# An antibody Fv against a bacterial DUF4258 protein

The binder covered a surface of a bacterial DUF4258 domain-containing protein that comprised an acidic strand edge, the helix leading into it, and the loops around the N terminus.

Target sequence: MVHRFTEHALRVLEERNILREWVELTIAEPDYEETKPDGTRHYIRSIEAYGSRYLRVVVNERSEPPKIVTVFFDRRVSRRSR

Starting Fv: VH: QVQLQQSDAELVKPGASVKISCKASGYDFTSYMMHWAKQKPEQGLEWIGYINPENDSIKYNEKFKGKATLTADKSSSTAYMQLNSLTSEDSAVYFCKRAAFNHWGQGTTLTVSS VL: DIQMTQSPASLSVSVGETVTITCRASENINSSLAWYQQKQGKSPQLLVYAADNRADGVPSRFSGSGSGTQYSLKINSLQSEDFGSYYCQHSYGGTRTFGGGTRLEIK

This is the structural model for those sequences.
């Protein structure tokens, strides 16, 4: 899979101990996906290895290669599912 | 474990509508999107669209807008696809598939015959 | 709309041979490509995701490769259980399109 991480996204991965493999799996096999009004693609997946919390990966697909703009655990997804 | 049980085969007349069901068990129904696909024996697979059962947001393949309507019922953990204005071109096997991992329904055969 | 061109449409081969199936996208799909196997009368089963990652439980004789617009599925040392149909599918940009399929038959 060919995605470029922004410097911000790389710092977040390190600061939050988010594994690169979690990000790649989330893009490849998401539980949910959506396109936001700003044109970014959002991929969402529960990460079993991290308490089944939902990882949101935000991708700018207008660039070549697409850029991973940011990554974070989205607590709102957990609240919506109950 | 995870199971997607689809409704039985249908034989219908042209111009009718049909509603195919996909009952989910073994997981939290609202935690994953549900996809639908069409397969004709000699033409392979076509993606129809997906629905988010949590909030009912939907994305359709443009070819199926107006033909297919996707819905989800949280209380019964069942996804539905309604096909309208049936013609012989709609005769196919239809599959539901859960997002993430490899979870497919068994298929529902639709035969549209005059 | 991104079209997927899959070849060959059918292939007759013997057990033990090596098979390559190809898929060409009309635009760059950035390795957002899956391969499915389907046995007659069954639902499709995922073999490869993201161009070159084998799904859990898939034998190592299956391998995916490619990037950009050109992708391949290779089956080394074909086994009798490998006969059936194979489909590529892109998932780029939130839509999905399948290739036309390849029927793999015993010679």
């Amino acid at each position: 899979m060919v995605h470029r991480f922004t410097e911000h996204a790389l710092r977040v991965l390190e600061e939050r101990n988010i594994l690169r493999e979690w990000v790649e799996l989330t893009i490849a096999e998401p539980d949910y996906e959506e396109t936001k009004p700003d044109g970014t693609r959002h991929y969402i997946r529960s990460i079993e290895a991290y308490g089944s919390r939902y990882l949101r990966v935000v991708v700018n697909e207008r660039s070549e290669p697409p850029k991973i703009v940011t990554v974070f655990f989205d607590r709102r997804v957990s609240r919506r599912s109950r | 474990q995870v199971q997607l049980q689809q409704s039985d085969a249908e034989l219908v007349k042209p111009g009718a509508s049909v509603k195919i069901s996909c009952k989910a068990s073994g997981y939290d129904f609202t935690s994953y999107m549900m996809h639908w696909a069409k397969q004709k024996p000699e033409q392979g697979l076509e993606w129809i669209g997906y629905i988010n059962p949590e909030n009912d947001s939907i994305k359709y393949n443009e070819k199926f807008k107006g033909k297919a309507t996707l819905t989800a019922d949280k209380s019964s953990s069942t996804a539905y696809m309604q096909l309208n204005s049936l013609t012989s071109e709609d005769s196919a096997v239809y599959f539901c598939k859960r997002a993430a991992f490899n979870h497919w329904g068994q298929g529902t055969t639709l035969t549209v015959s005059s | 709309d991104i079209q997927m061109t899959q070849s060959p449409a059918s292939l007759s081969v013997s057990v033990g041979e090596t098979v390559t199936i190809t898929c060409r996208a009309s635009e760059n799909i950035n390795s957002s490509l899956a391969w499915y196997q389907q046995k007659q009368g069954k639902s499709p089963q995922l073999l490869v995701y993201a161009a070159d990652n084998r799904a859990d439980g898939v034998p190592s004789r299956f391998s995916g490769s490619g990037s950009g617009t050109q992708y391949s599925l290779k089956i080394n040392s074909l086994q009798s259980e490998d006969f059936g149909s194979y489909y590529c599918q892109h998932s780029y940009g939130g839509t999905r399109t399948f290739g036309g399929g390849t029927r793999l038959e015993i010679k």

HC and LC denote the binder's heavy and light chains, each numbered sequentially rather than by an antibody scheme. All structures and effects on binding were computed, not measured.

In the starting design, the HC lay along target Asp31, Tyr32 and Glu33. LC Arg96 formed a salt bridge with target Glu33, LC Tyr49 rested on the helix, and LC CDR1 reached the N-terminal region. The starting design served as the first running best.

## The strand edge and CDR3 loops

Binding with threonine in place of HC Asn52 was predicted to worsen sharply. Both side chains packed against target Tyr32. HC Ser31 gained a hydrogen bond to target Tyr54, while HC Tyr50 lost its packing on target Glu33. The branched threonine may have disturbed CDR2, although these contacts hardly explained so large an effect.

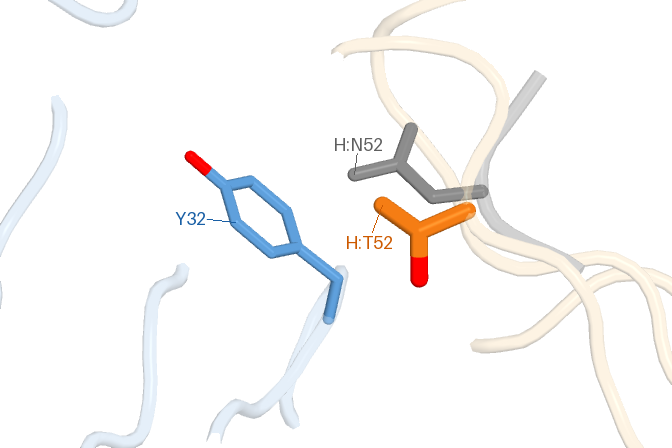
Threonine (orange, new) in place of HC Asn52 (gray, old), beside target Tyr32 (blue). Only one of the repeated predictions is pictured each time, with dashes for its possible hydrogen bonds; the description keeps to bonds found in a majority of the models.

Under the variant with histidine in place of HC Tyr50 and leucine in place of HC Phe101, the modelled interaction was strongly disfavoured. Tyr50 had packed on target Glu33, and Phe101 had lain against target Arg45 while making a backbone hydrogen bond to target Glu29. No reliable complex emerged. Smaller side chains may have covered these long charged residues poorly, but the changes could not be separated.

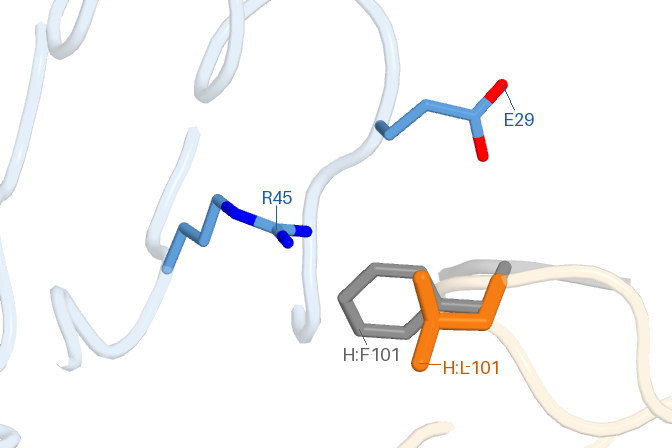
Leucine in place of HC Phe101, overlaid on the earlier pose with target Glu29 and Arg45.

Carrying leucines in place of HC Pro53 and LC Gly93, the binder formed a predicted interaction far weaker than that of the running best. LC Leu93 packed on target Glu61, which glycine had only grazed. HC position 53 made no steady contact as either residue, yet its neighbour Asn52 lost contact with target Tyr32. Proline restrains the backbone, so its removal may have loosened CDR2.

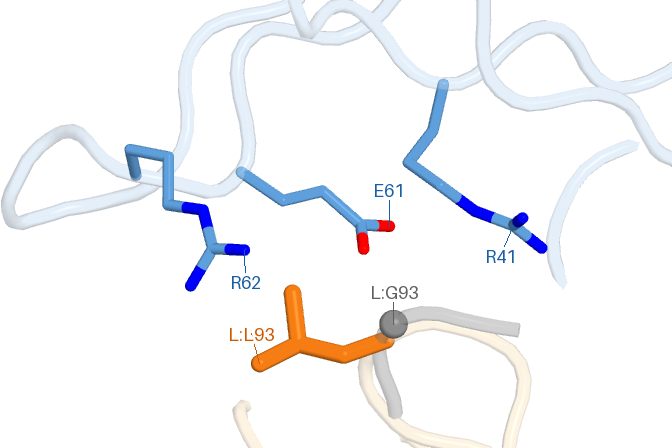
Leucine in place of LC Gly93, with target Arg41, Glu61 and Arg62.

With alanine in place of LC Gly94, the binder was predicted to rank far below the running best. The glycine had lightly brushed target Glu33 and Arg41, and adding a methyl group left the binding mode uncertain. This CDR3 turn may have needed either the space or the backbone angles that glycine allows.

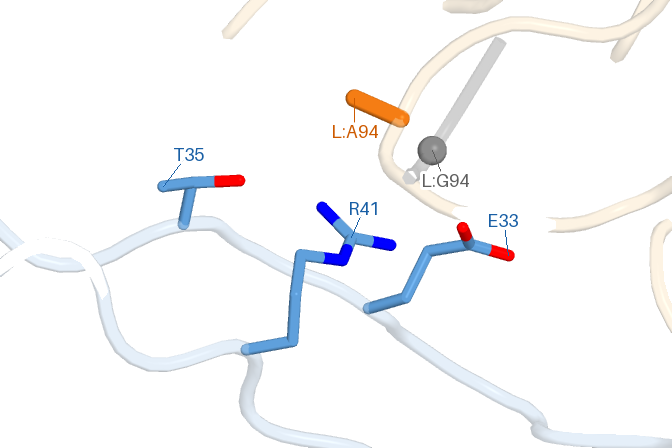
Alanine in place of LC Gly94, overlaid on the earlier pose with target Glu33, Thr35 and Arg41.

## The helix and flanking loops

Glycine in place of HC Ala100, tyrosine in place of LC Asn30, lysine in place of LC Asn53 and leucine in place of LC Gly93 together appeared to improve computed binding. All four were carried forward.

HC Gly100 made a main-chain hydrogen bond with target Pro30, where alanine had barely made contact. LC Tyr30 kept asparagine's packing on target Val2 and Pro66, added Pro65, and hydrogen-bonded to Glu64 instead of the Val2 backbone. Flat aromatic rings generally pack well on prolines. LC Lys53 formed a salt bridge with target Glu24 from a previously idle position, and LC Leu93 again met target Glu61. Elsewhere, LC Leu46 gained packing on target Glu29, while HC Phe101 lost its bond to that residue.

No single change could be credited. However, the presence of LC Leu93 here cast suspicion on HC Leu53 in the earlier pair.

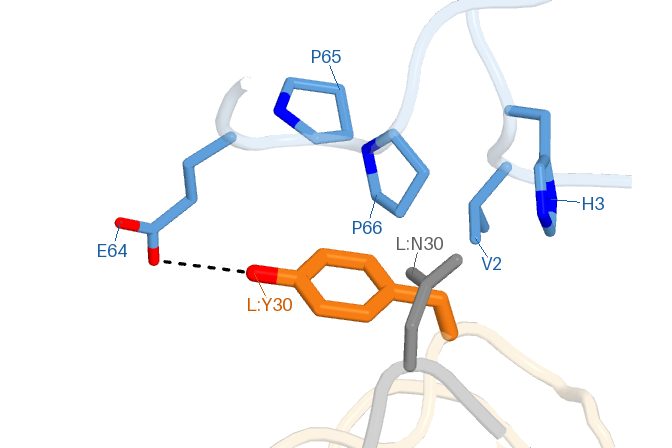
Tyrosine in place of LC Asn30, with target Val2, His3, Glu64, Pro65 and Pro66.

Binding with glutamate in place of HC Gly100 and isoleucine in place of LC Lys53 was expected to worsen greatly. Glycine had bonded to target Pro30 and lysine had paired with target Glu24, but the variant could not be placed with confidence. Isoleucine cannot make that salt bridge, and glutamate probably brought bulk and like charge close to target Glu29 and Asp31.

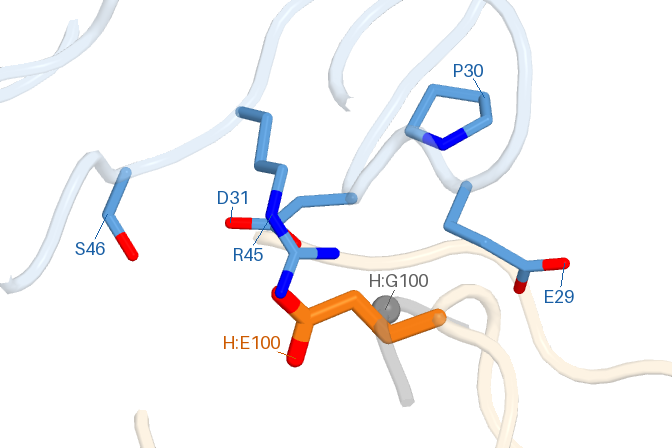
Glutamate in place of HC Gly100, overlaid on the earlier pose with target Glu29, Pro30, Asp31, Arg45 and Ser46.

Under the variant with leucine in place of HC Glu54, lysine in place of HC Gly100, serine in place of LC Tyr30 and phenylalanine in place of LC Tyr49, the predicted interaction was heavily disfavoured. No dependable pose was obtained. The changes removed the charge that had paired with target Arg80, the ring on the target's prolines, and the hydroxyl of the tyrosine lying on its helix. Both charges had now fared badly at HC position 100, suggesting a limit on size, although neither was tested alone.

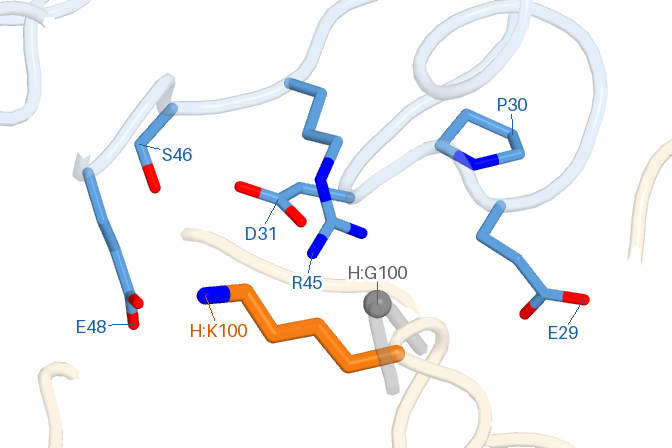
Lysine in place of HC Gly100, overlaid on the earlier pose with target Glu29, Pro30, Asp31, Arg45, Ser46 and Glu48.

Carrying aspartate in place of LC Ala50, the binder formed a much weaker modelled interaction than the running best. Alanine had just reached target Ala28, whereas aspartate yielded no trustworthy arrangement. A carboxylate would plausibly be costly against this nonpolar patch of helix, with target Glu24 nearby.

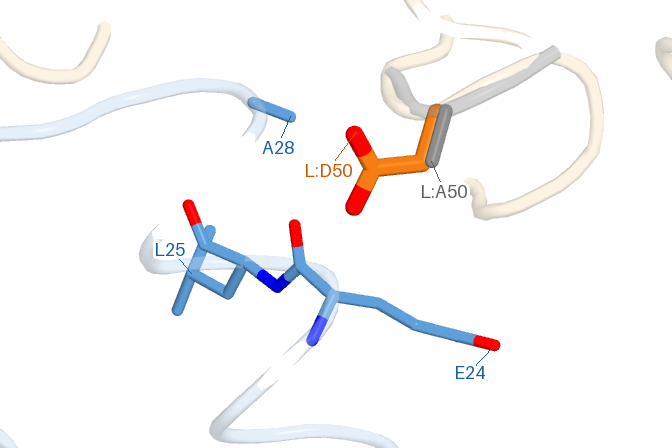
Aspartate in place of LC Ala50, overlaid on the earlier pose with target Glu24, Leu25 and Ala28.

## The CDR3 loops and the Glu61 region

With alanine in place of HC Gly100 and phenylalanine in place of LC Tyr92, the binder likely ranked above the running best in predicted binding. Both changes were kept. Phe92 packed on target Glu61 and Pro66, whereas tyrosine had only skimmed Pro66, and LC Leu93 gained a backbone hydrogen bond to Glu61. Shedding the hydroxyl may have let the ring settle closer. Restoring alanine gave up the bond to target Pro30, which was evidently dispensable. At target Glu29, the HC Phe101 bond returned and the LC Leu46 contact disappeared.

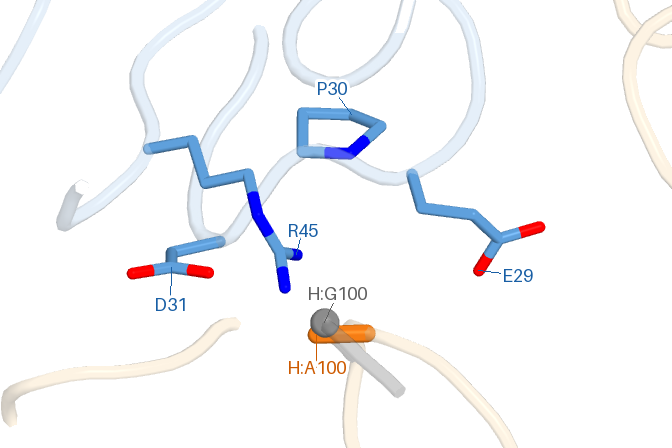
Alanine in place of HC Gly100, with target Glu29, Pro30, Asp31 and Arg45.

Phenylalanines in place of HC Tyr32 and Tyr50, with isoleucines in place of LC Phe92 and Leu93, appeared to impair computed binding severely. The HC rings still packed on target Asp31 and Glu33, respectively. Both isoleucines, however, made only glancing contacts, losing the packing on target Glu61 and Pro66 and the hydrogen bond to Glu61. This pointed to LC CDR3, where shape seemed to matter beyond hydrophobicity, although the missing HC hydroxyls might also have contributed.

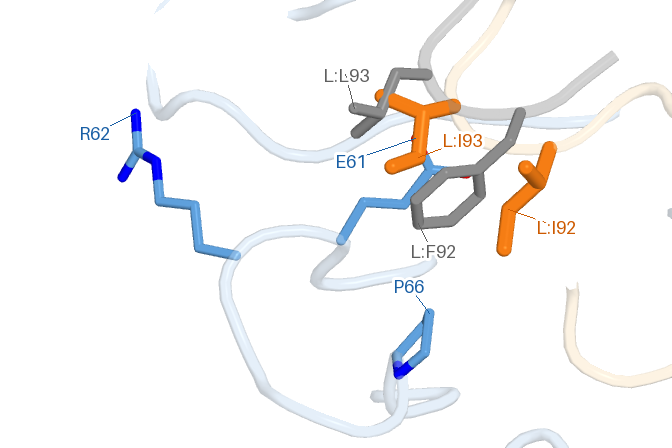
Isoleucines in place of LC Phe92 and Leu93, with target Glu61, Arg62 and Pro66.

Binding with phenylalanine in place of HC Asn52, methionine in place of HC Ala100, tryptophan in place of LC Tyr49 and glutamine in place of LC Phe92 was predicted to worsen markedly. The complex could not be modelled confidently. The first three changes added bulk against target Tyr32, the Glu29–Asp31 segment and the helix, respectively, while the fourth removed the ring from target Glu61 and Pro66. Crowding was a plausible cause, but no individual change could be blamed.

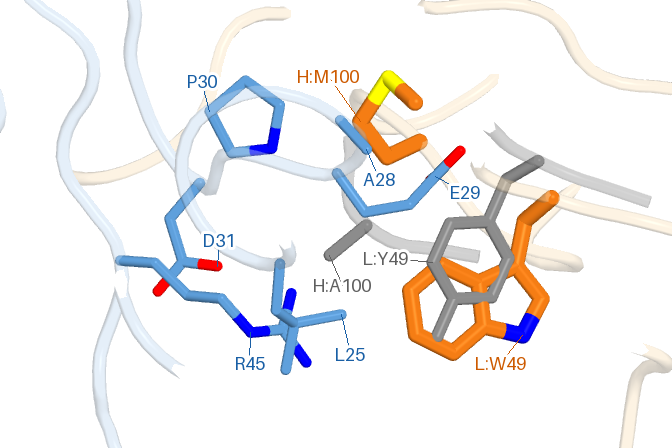
Tryptophan in place of LC Tyr49 and methionine in place of HC Ala100, overlaid on the earlier pose with target Leu25, Ala28, Glu29, Pro30, Asp31 and Arg45.

## The N terminus and neighbouring surface

Under the variant with glutamate in place of HC Asp28 and arginine in place of LC Ser31, the predicted interaction was essentially unaffected. Glutamate lost aspartate's marginal contact with target Ser81, and arginine packed on target Val2, which serine had scarcely reached. Both positions seemed peripheral, and neither change was kept.

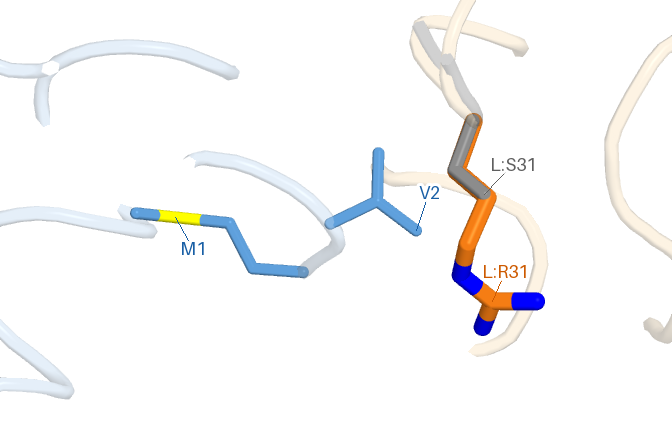
Arginine in place of LC Ser31, with target Met1 and Val2.

Carrying leucine in place of LC Ser31, the binder formed a modelled interaction that roughly matched that of the running best. Leucine also packed on target Val2. Similar outcomes with charged and nonpolar side chains suggested an exposed site where extra contact added little, and serine was retained.

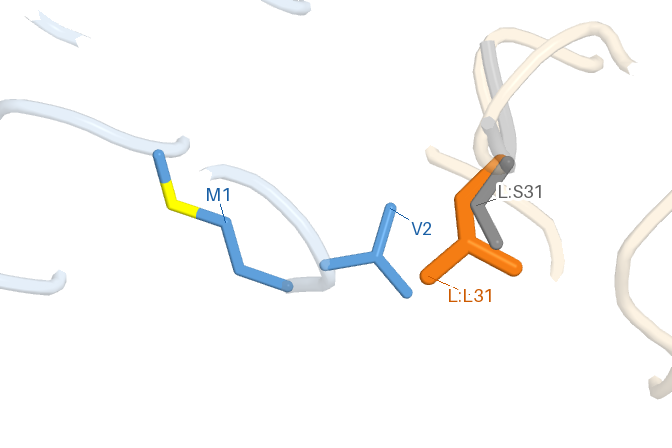
Leucine in place of LC Ser31, with target Met1 and Val2.

With isoleucine in place of LC Leu93 and aspartate in place of LC Gly94, the binder was expected to rank below the running best. Ile93 still packed on target Glu61, but its backbone hydrogen bond moved to target Arg41. Asp94 only grazed Arg41 and lost glycine's light contacts with target Glu33 and Glu61.

The HC shifted as well. Its Thr30 and Ser31 lost their backbone bonds to target Tyr32, and its Tyr50 no longer packed on target Glu33. New hydrogen bonds from HC Ser31 to target Ser81 and from HC Tyr50 to target Arg41 apparently did not compensate.

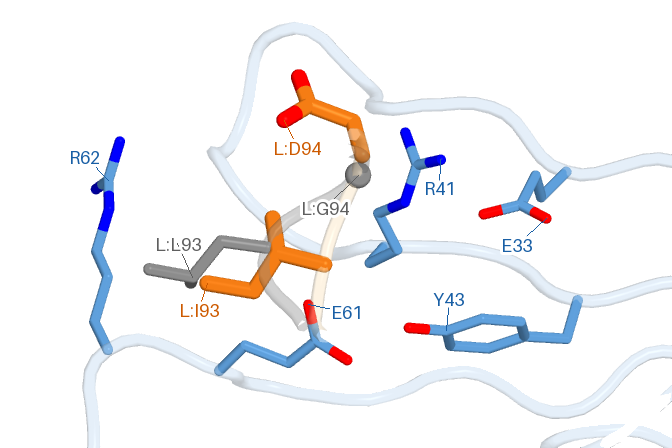
Isoleucine in place of LC Leu93 and aspartate in place of LC Gly94, with target Glu33, Arg41, Tyr43, Glu61 and Arg62.

Tyrosine in place of LC Ser32 appeared to improve computed binding, and it was kept. Serine had made no steady contact. Tyrosine packed against target Met1, His3, Ile27 and Glu61, and hydrogen-bonded to His3 and Glu61. It seemed to fill a vacant hollow, its ring meeting the nonpolar surfaces and its hydroxyl suiting the polar groups. In addition, LC Tyr30 gained a main-chain bond with target Val2, LC Ser31 packed on target Met1, and LC Leu46 returned to target Glu29.

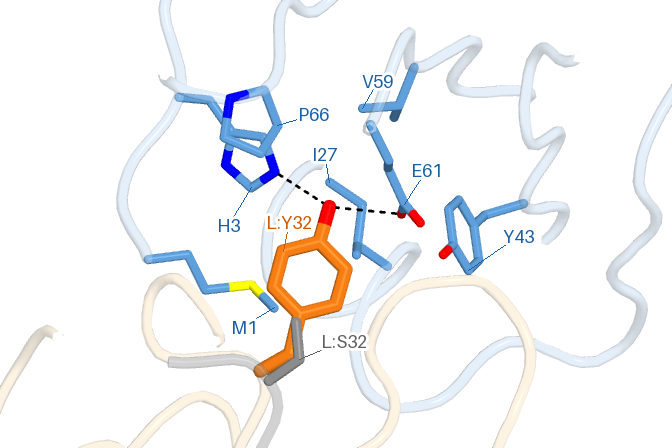
Tyrosine in place of LC Ser32, with target Met1, His3, Ile27, Tyr43, Val59, Glu61 and Pro66.

## The complete interface

The LC Tyr32 variant was the best overall, with a confidently modelled interface and predicted binding far better than at the start. It carried LC Tyr30, Tyr32, Lys53, Phe92 and Leu93, together with the original HC.

Final Fv: VH: QVQLQQSDAELVKPGASVKISCKASGYDFTSYMMHWAKQKPEQGLEWIGYINPENDSIKYNEKFKGKATLTADKSSSTAYMQLNSLTSEDSAVYFCKRAAFNHWGQGTTLTVSS VL: DIQMTQSPASLSVSVGETVTITCRASENIYSYLAWYQQKQGKSPQLLVYAADKRADGVPSRFSGSGSGTQYSLKINSLQSEDFGSYYCQHSFLGTRTFGGGTRLEIK

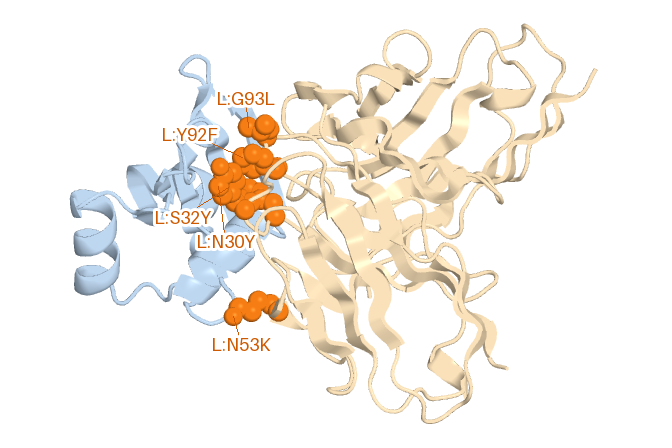
The whole final complex, with the target pale blue, the binder pale orange and side chains differing from the start as orange spheres.

The predictions favoured keeping the HC backbone bonds from Thr30, Ser31 and Met33 to the target's Asp31–Tyr32 strand edge, along with HC Tyr50, Asn52 and Pro53. They also favoured retaining LC Arg96 opposite target Glu33 and LC Tyr49 on the helix, although neither was tested in isolation.

Around the target's N terminus, Glu61 and prolines, they favoured aromatic rings at LC positions 30 and 92, leucine at 93, and tyrosine at 32, the only gain traced to a single change. LC position 31 was tolerant, and the case for LC Lys53 was uncertain because its salt bridge was absent from the final interface.

Small residues were preferred at the apparently tight sites: alanine or glycine at HC 100, alanine at LC 50 and glycine at LC 94. The predictions argued against bulk or charge at those sites, and against β-branched side chains at HC 52 and LC 92 and 93.